Mutating a minibinder against Campylobacterales malate dehydrogenase

Target, malate dehydrogenase from Campylobacterales (possibly one domain of it): MGFKPRRRNPIVQLRPRQISYEEGGRHITLLSLNRDTMEIEVEIKEGNVSTVVSDFPFAHLPKKIKKEINPL

Starting binder: SMIIYIDDDGRLVAELPDLNIDIEFIGNNAWAFDYDKDLAYHINLDTYEYDVWSVEEDDDGNLIATLTDLADDPDVKATVEMAIKAIDIALALQ

Folding the sequences together gives this model.
């Protein structure tokens, strides 16, 4: 019998890991992952404006960034 | 054959015992767990785009998923296509 998925805490805190990347003139910092929706809370900085979005799809992350996250 | 049920957390599950695959539906996504290969396929239910993750269990029993480059592997593609057919059937029965 291989592995069996178990949902421990659905919210993964990512802010302490300081994961960020640049895209299209924006600086994106990962704050948390919700394993129950596969959505990421991100802070998006563009110029002097900073916004927080809570429904950023995990699938939209660059491959390099996805590699740093355990979505299970 | 396929076994469909709602698990203890309220999630839809489709088991494919002949393929040794279990499918868990989460939001607008599905995770297909391939126990023969120790892989998990994260599948978007709108587009059917997917990523492939290797899965192992740590000493505490936690699952560790690591992103692979196997999405274009022919055996993986064939398996995901079968998983997607099962997903379509399971959703149609709901």
């Amino acid at each position: 019998m291989g592995f069996k998925p178990r949902r421990r805490n659905p919210i993964v805190q990512l802010r302490p890991r300081q994961i960020s990347y640049e895209e299209g003139g924006r600086h994106i910092t990962l704050l948390s992952l919700n394993r129950d929706t596969m959505e990421i809370e991100v802070e998006i900085k563009e110029g002097n404006v900073s916004t927080v979005v809570s429904d950023f799809p995990f699938a939209h992350l660059p491959k390099k960034i996805k590699k740093e996250i355990n979505p299970l | 054959s396929m076994i469909i049920y709602i698990d203890d957390d309220g999630r839809l599950v489709a088991e494919l015992p002949d393929l040794n695959i279990d499918i868990e539906f989460i939001g607008n996504n599905a995770w297909a767990f391939d126990y023969d290969k120790d892989l998990a396929y994260h599948i978007n239910l709108d587009t059917y785009e997917y990523d492939v993750w290797s899965v192992e269990e740590d000493d505490d029993g936690n699952l560790i998923a690591t992103l692979t480059d196997l999405a274009d592997d022919p055996d993986v593609k064939a398996t995901v296509e079968m998983a997607i057919k099962a997903i379509d059937i399971a959703l149609a029965l709901q």

Every structure and every effect on binding described here is predicted by computation, not measured.

1. The first mutant is H42L, on strand 5 of the binder, where His42 rests against the target's Met38. The modelled interaction gets much stronger, and this mutant becomes the parent. Leu42 lies against target Phe58 instead, and the binder's Trp31 also lets go of Met38. The likely reason for the gain is that this greasy part of the target prefers a hydrocarbon side chain to a polar imidazole ring.

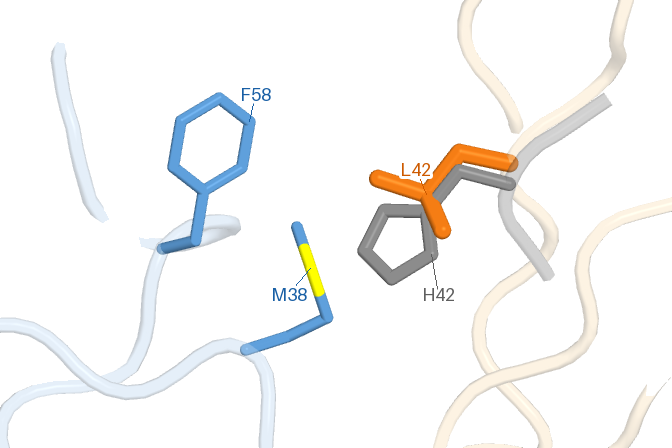
H42L beside target Met38 and Phe58, with the old side chain in gray, the new one in orange and the target's residues in blue. The close-ups each come from a single predicted structure, whose polar contacts are dashed; the text follows the consensus of the predictions, so the two can differ.

2. D22N/L42F changes the new leucine, which sits on target Phe58, along with Asp22 on strand 3, which only grazes target Met1 and Phe3. It scores above the parent, and both mutations are carried forward. Phe42 spans target Met38, Phe58 and Ala59, while Asn22 makes no lasting contact. The larger ring probably covers the hydrophobic patch more fully, although neither mutation is tested alone.

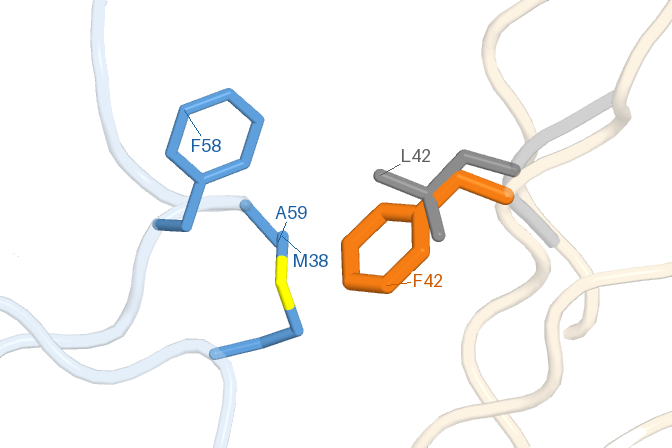
L42F with target Met38, Phe58 and Ala59.

3. F33Y/N44W alters Phe33 on strand 4, which touches target Phe3 and Leu72, and Asn44 on strand 5, which has no regular partner on the target. The pair is predicted to be advantageous and gives the new parent. Tyr33 keeps both contacts and adds target Pro5, and Trp44 reaches target Ala59. Elsewhere, binder Glu24 gains a salt bridge to target Arg7, and binder Asp51 settles against target Lys66. Broader aromatic coverage may explain the gain, but the credit cannot be divided.

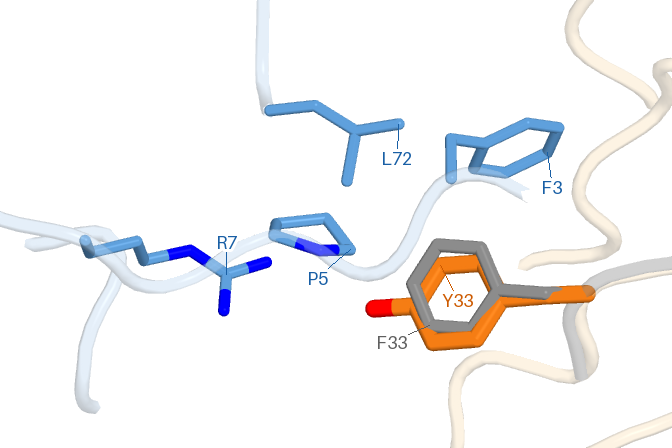
F33Y with target Phe3, Pro5, Arg7 and Leu72.

4. Both mutations in A65G/L67P fall on strand 7. Ala65 makes a backbone hydrogen bond to target Asn70 and nestles against Pro71 and Leu72, while Leu67 lies along target Lys63 and Lys67. The mutant scores far below the parent. Gly65 retains only the hydrogen bond, Pro67 touches only Lys67, and binder Tyr33 loses target Leu72. Glycine and proline both tend to destabilize strands, which may compound the loss of nonpolar contact.

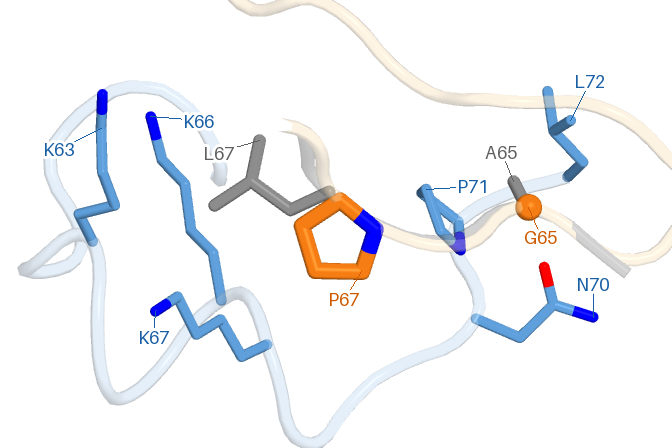
A65G/L67P with target Lys63, Lys66, Lys67 and Asn70 through Leu72.

5. In V13G/D38T, Val13 on strand 2 has no stable contact with the target, and Asp38 on strand 5 just brushes target Phe3. The modelled interaction is essentially unchanged, so the parent stays. Thr38 sits more closely against Phe3, and Gly13 remains out of contact. An extra contact evidently does not guarantee a better prediction, though opposing effects could be cancelling.

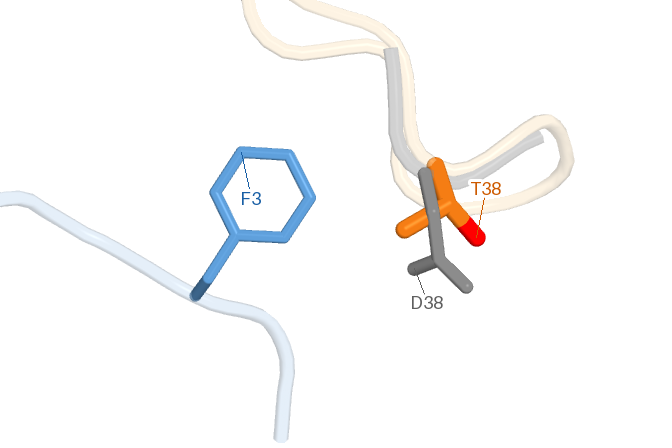
D38T next to target Phe3.

6. D7E/D51E lengthens two acidic side chains. Asp7 on strand 1 has no steady partner, whereas Asp51 on strand 6 lies against target Lys66 and forms a salt bridge with it. The modelled interaction gets weaker. Glu51 keeps both interactions and Glu7 makes none, but binder Glu24 loses its bridge to target Arg7. Binder Ile26 also trades target Asp36 for Met38, which binder Trp31 now touches too. These rearrangements may matter, since the contacts at the mutated sites do not explain the drop.

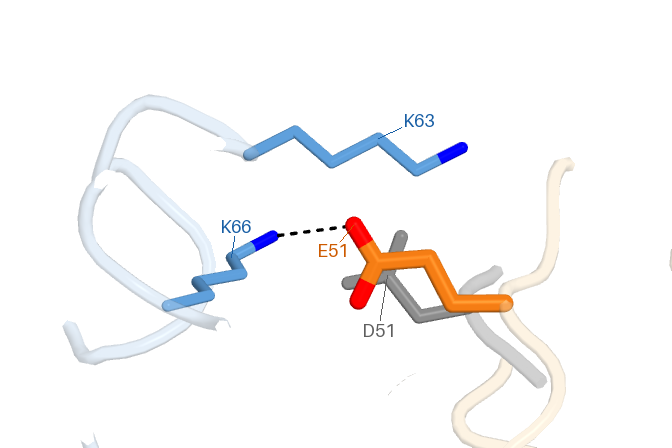
D51E with target Lys63 and Lys66.

7. I26K/L67Q puts polar side chains in place of Ile26 on strand 3, which touches target Asp36 and Thr37, and Leu67, which touches target Lys63 and Lys67. This is predicted to be severely damaging. No reliable binding arrangement emerges, so there are no new contacts to interpret. Both sites may need nonpolar bulk despite their charged neighbours, although either mutation could be responsible alone.

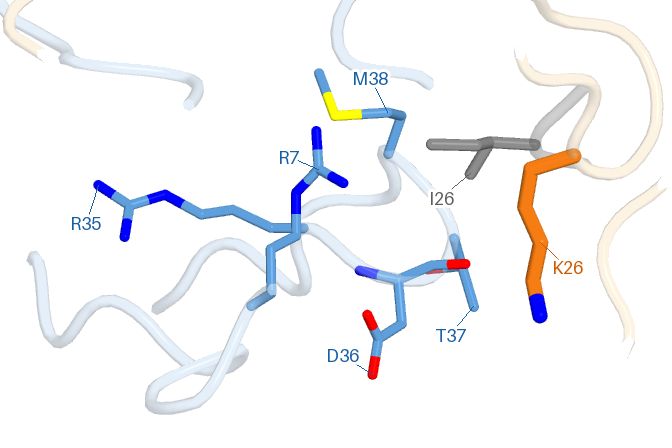
I26K laid onto the parent's pose, with target Arg7 and Arg35 through Met38.

8. D7Q/L39F involves Asp7, which makes no persistent target contact, and Leu39 on strand 5, which skims target Phe3. It scores about level with the parent and is not carried forward. Gln7 only grazes target Arg7, and Phe39 engages Phe3 as lightly as leucine does. Both positions seem too peripheral for these substitutions to matter.

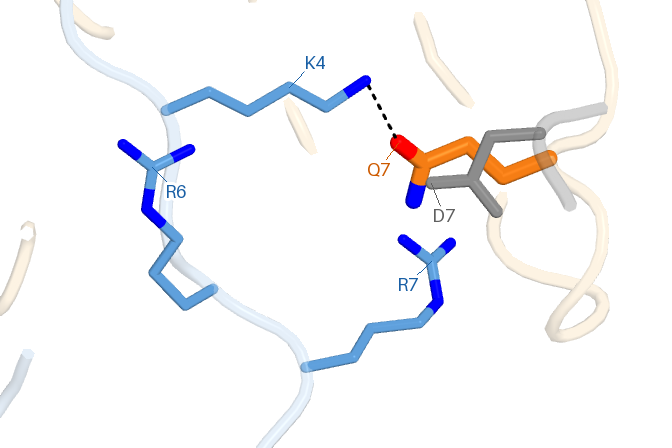
D7Q with target Lys4, Arg6 and Arg7.

9. V13A/F42R pairs a change at the noncontacting Val13 with one at Phe42, which covers target Met38, Phe58 and Ala59. The modelled interaction gets far weaker, and the binder can no longer be placed with confidence. Arg42 is the likelier cause, as even glycine is tolerated at position 13 in mutant 5. A charge on this hydrophobic patch would be costly, consistent with the progression from histidine to leucine to phenylalanine.

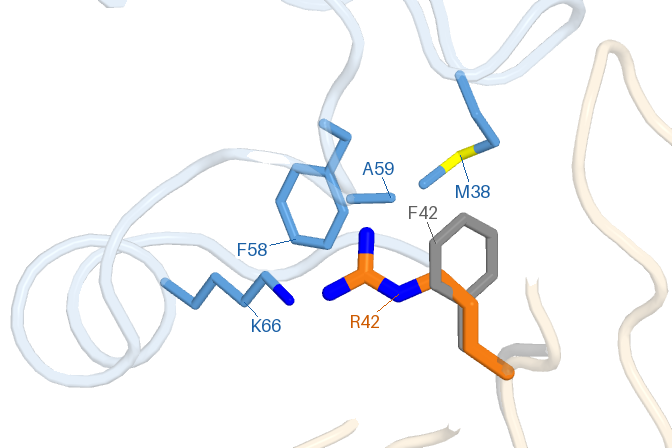
F42R superimposed on the parent's pose, with target Met38, Phe58, Ala59 and Lys66.

10. W31M is a single mutation on strand 4, where Trp31 lies against target Pro71 and Leu72. The mutant scores below the parent. Met31 holds on to Leu72 but loses Pro71. Proline rings stack well on aromatic faces, and a thin, flexible methionine probably cannot replace the broad surface of the indole.

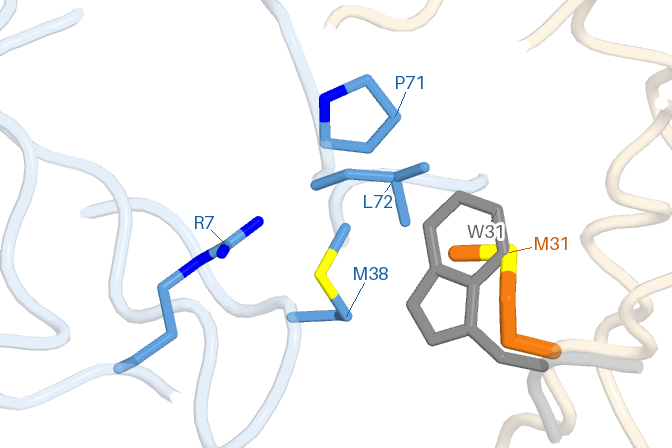
W31M with target Arg7, Met38, Pro71 and Leu72.

11. G27M/A65R enlarges Gly27, a loop residue just within reach of target Thr37, and Ala65, which meets target Asn70, Pro71 and Leu72. The combination is predicted to be very damaging, and the binder shifts on the target. Met27 rests on Thr37, while Arg65 hydrogen bonds to the backbone of target Arg35 and, through its own backbone, to that of Leu72. Binder Trp31 leaves Pro71 and Leu72 for target Asp36 and Met38, and binder Tyr33 loses Leu72. Arginine is plausibly too large for the alanine's space.

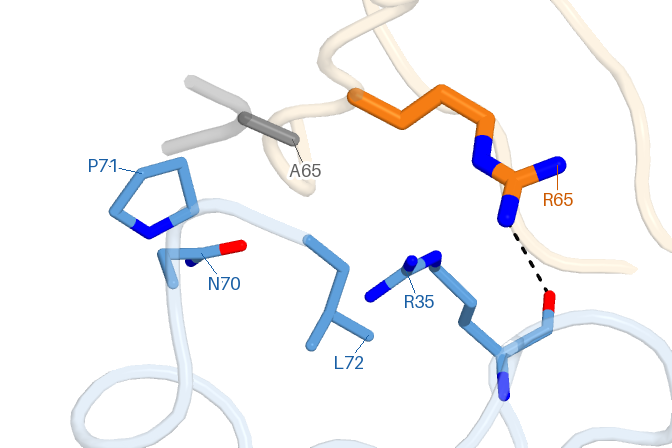
A65R with target Arg35, Asn70, Pro71 and Leu72.

12. Y33L/A65V replaces Tyr33, which touches target Phe3, Pro5 and Leu72, and again Ala65, beside target Asn70 through Leu72. The result scores far below the parent. Leu33 loses Leu72. Val65 touches Asn70 and Leu72 but gives up Pro71 and the backbone hydrogen bond. A branched side chain may hold the strand away from the target, though losing the ring at position 33 could also contribute.

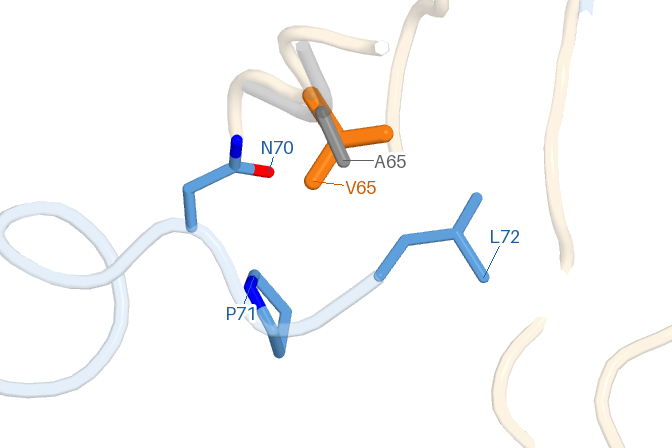
A65V with target Asn70, Pro71 and Leu72.

13. Y33F/Y35N takes the hydroxyl off that same Tyr33 and replaces the loop residue Tyr35, which lies on target Gly2 and Phe3 and hydrogen bonds to the Phe3 backbone. The pair is predicted to be tolerated, with no real gain, and the parent is retained. Phe33 still touches target Phe3, Pro5 and Leu72, and Asn35 keeps Gly2 and the hydrogen bond. Neither the hydroxyl at 33 nor the ring at 35 appears essential.

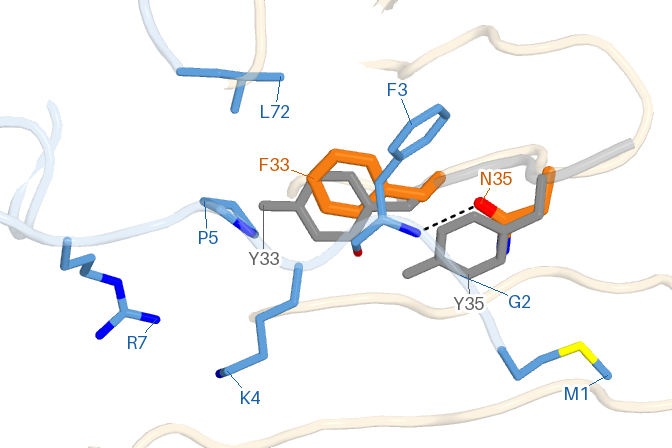
Y33F/Y35N with target Met1 through Pro5, Arg7 and Leu72.

14. V13D/V55N exchanges two valines: Val13, with no steady target contact, and Val55 on strand 6, which touches target Phe3 and Leu72. The modelled interaction becomes much weaker, with no trustworthy placement of the binder. Asn55 would put an amide between two hydrophobic target residues, and Asp13 could unsettle the binder's own sheet. The two explanations cannot be separated here.

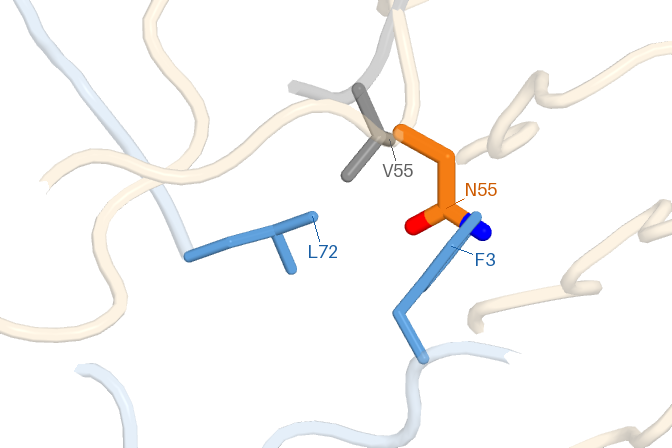
V55N overlaid on the parent's pose, with target Phe3 and Leu72.

15. I64S/A65I changes neighbours on strand 7. Ile64 lightly brushes target Asn70, while Ala65 hydrogen bonds to it and touches Pro71 and Leu72. This mutant scores far below the parent. Ser64 makes no lasting contact, and Ile65 keeps Pro71 and Leu72 but loses the hydrogen bond. As with valine and arginine, extra bulk seems to prevent that bond from forming, although position 65 is never mutated alone.

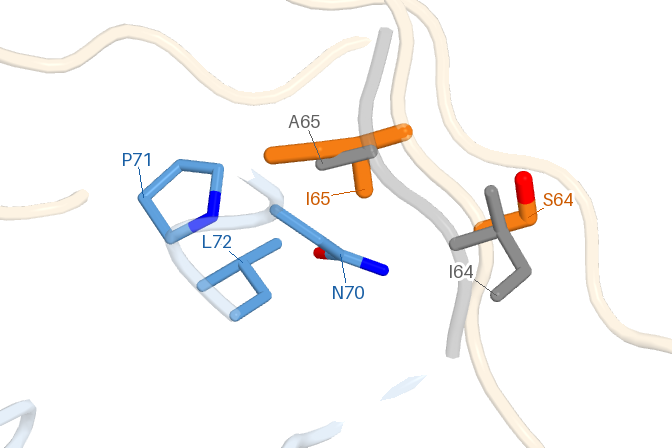
I64S/A65I with target Asn70, Pro71 and Leu72.

16. In R11N/D75E, Arg11 on strand 2 forms a salt bridge with target Asp36 but also sits near the like-charged target Arg7. Asp75, on the binder's helix, has no stable target contact. The predicted effect is neutral, and the parent stays. Neither new residue engages the target, while binder Ile26 picks up target Met38. Losing an attraction and a repulsion together may roughly balance out.

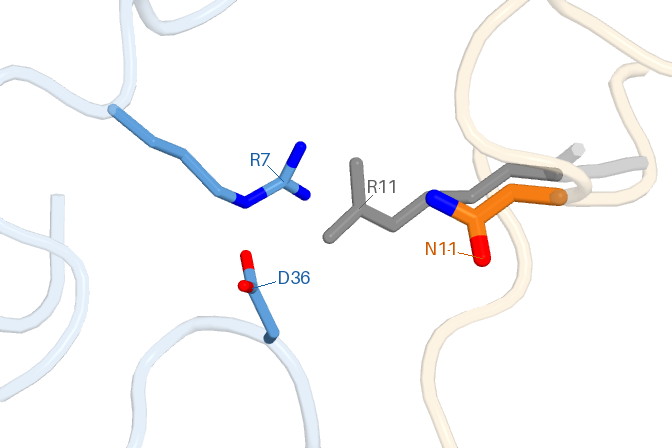
R11N with target Arg7 and Asp36.

17. L67D puts an acid where Leu67 lies along target Lys63 and Lys67. It is predicted to be highly damaging. Asp67 still touches both lysines and forms a salt bridge with Lys63, which also bonds with binder Thr68 and Asp69. Binder Trp44 gains target His60, but the bridge from binder Glu24 to target Arg7 disappears. The contacts alone do not account for so large a drop. Leucine may suit the lysines' long hydrocarbon stems, whereas aspartate is costly to desolvate and forms strands poorly.

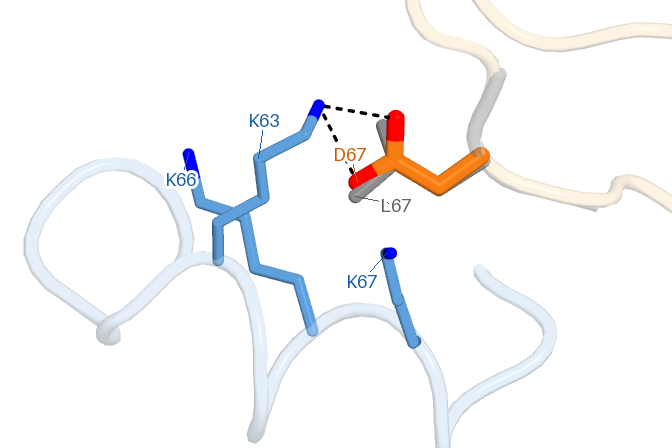
L67D with target Lys63, Lys66 and Lys67.

18. R11M/D51R changes two salt-bridging residues, Arg11 (paired with target Asp36) and Asp51 (paired with target Lys66). The modelled interaction gets far weaker, and the binder moves. Met11 only grazes target Arg8, and Arg51 scarcely reaches target Ala59. Binder Asp9 gains a bridge to Arg8, but binder Phe42 loses target Phe58 and binder Tyr33 loses target Leu72. Since Arg11 appears dispensable in mutant 16, the charge reversal facing Lys66 is the more probable cause.

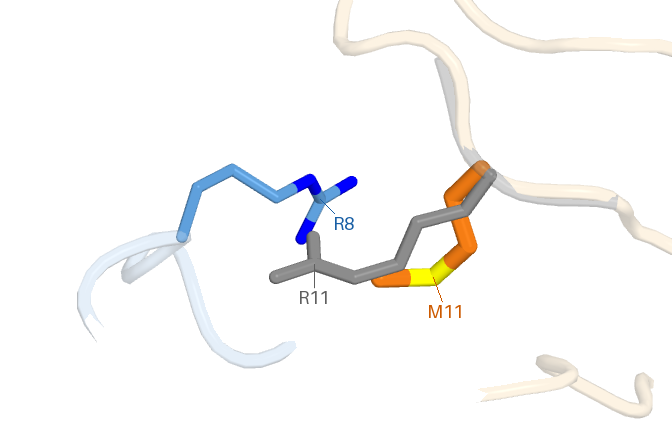
R11M near target Arg8, with the parent laid onto the mutant's pose.

The best design overall is mutant 3, which carries D22N/F33Y/H42F/N44W relative to the start. It scores far above the starting binder, and its interface is predicted with confidence.

Final binder: SMIIYIDDDGRLVAELPDLNINIEFIGNNAWAYDYDKDLAYFIWLDTYEYDVWSVEEDDDGNLIATLTDLADDPDVKATVEMAIKAIDIALALQ

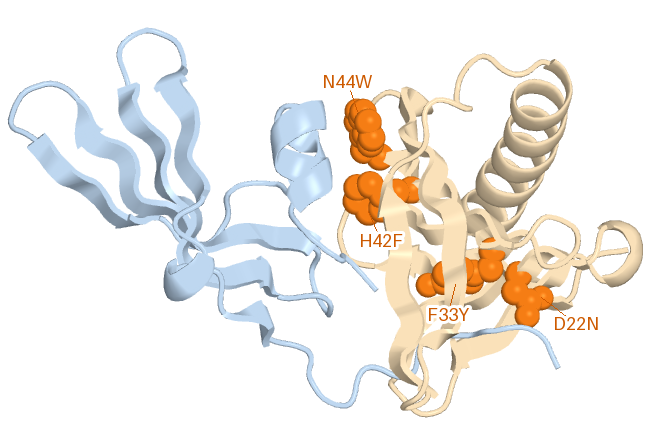
The whole final complex, with the target in pale blue, the binder in pale orange and the side chains that differ from the start as orange spheres.

For this target, the predictions favor a sheet that presents hydrophobic and aromatic side chains to two surfaces. One is the target's Met38, Phe58 and Ala59 patch. Binder position 42 should be nonpolar here, with phenylalanine in the best design and Trp44 alongside it. The other comprises target Phe3, Pro5, Pro71 and Leu72, covered by binder Trp31, an aromatic ring at 33, Trp53, Val55 and Leu63. The case for Trp53 and Leu63 rests on contacts alone, since neither is mutated.

On binder strand 7, the predictions favor alanine at 65, apparently large enough to touch target Pro71 and Leu72 yet small enough to preserve the backbone hydrogen bond to Asn70. They also favor leucine at 67 against the target's lysines and, on evidence from paired mutations, isoleucine at 26 and aspartate at 51, opposite target Lys66. Binder positions 11, 35, 38 and 39 look more forgiving.

The changes to avoid, by these predictions, are polar or charged side chains at binder positions 26, 42, 55 and 67, glycine or anything bulky at 65, proline at 67, loss of the rings at 31 and 33, and a positive charge at 51. A charged target residue does not always call for the opposite charge: at position 67, a nonpolar contact is predicted to serve much better than a new salt bridge.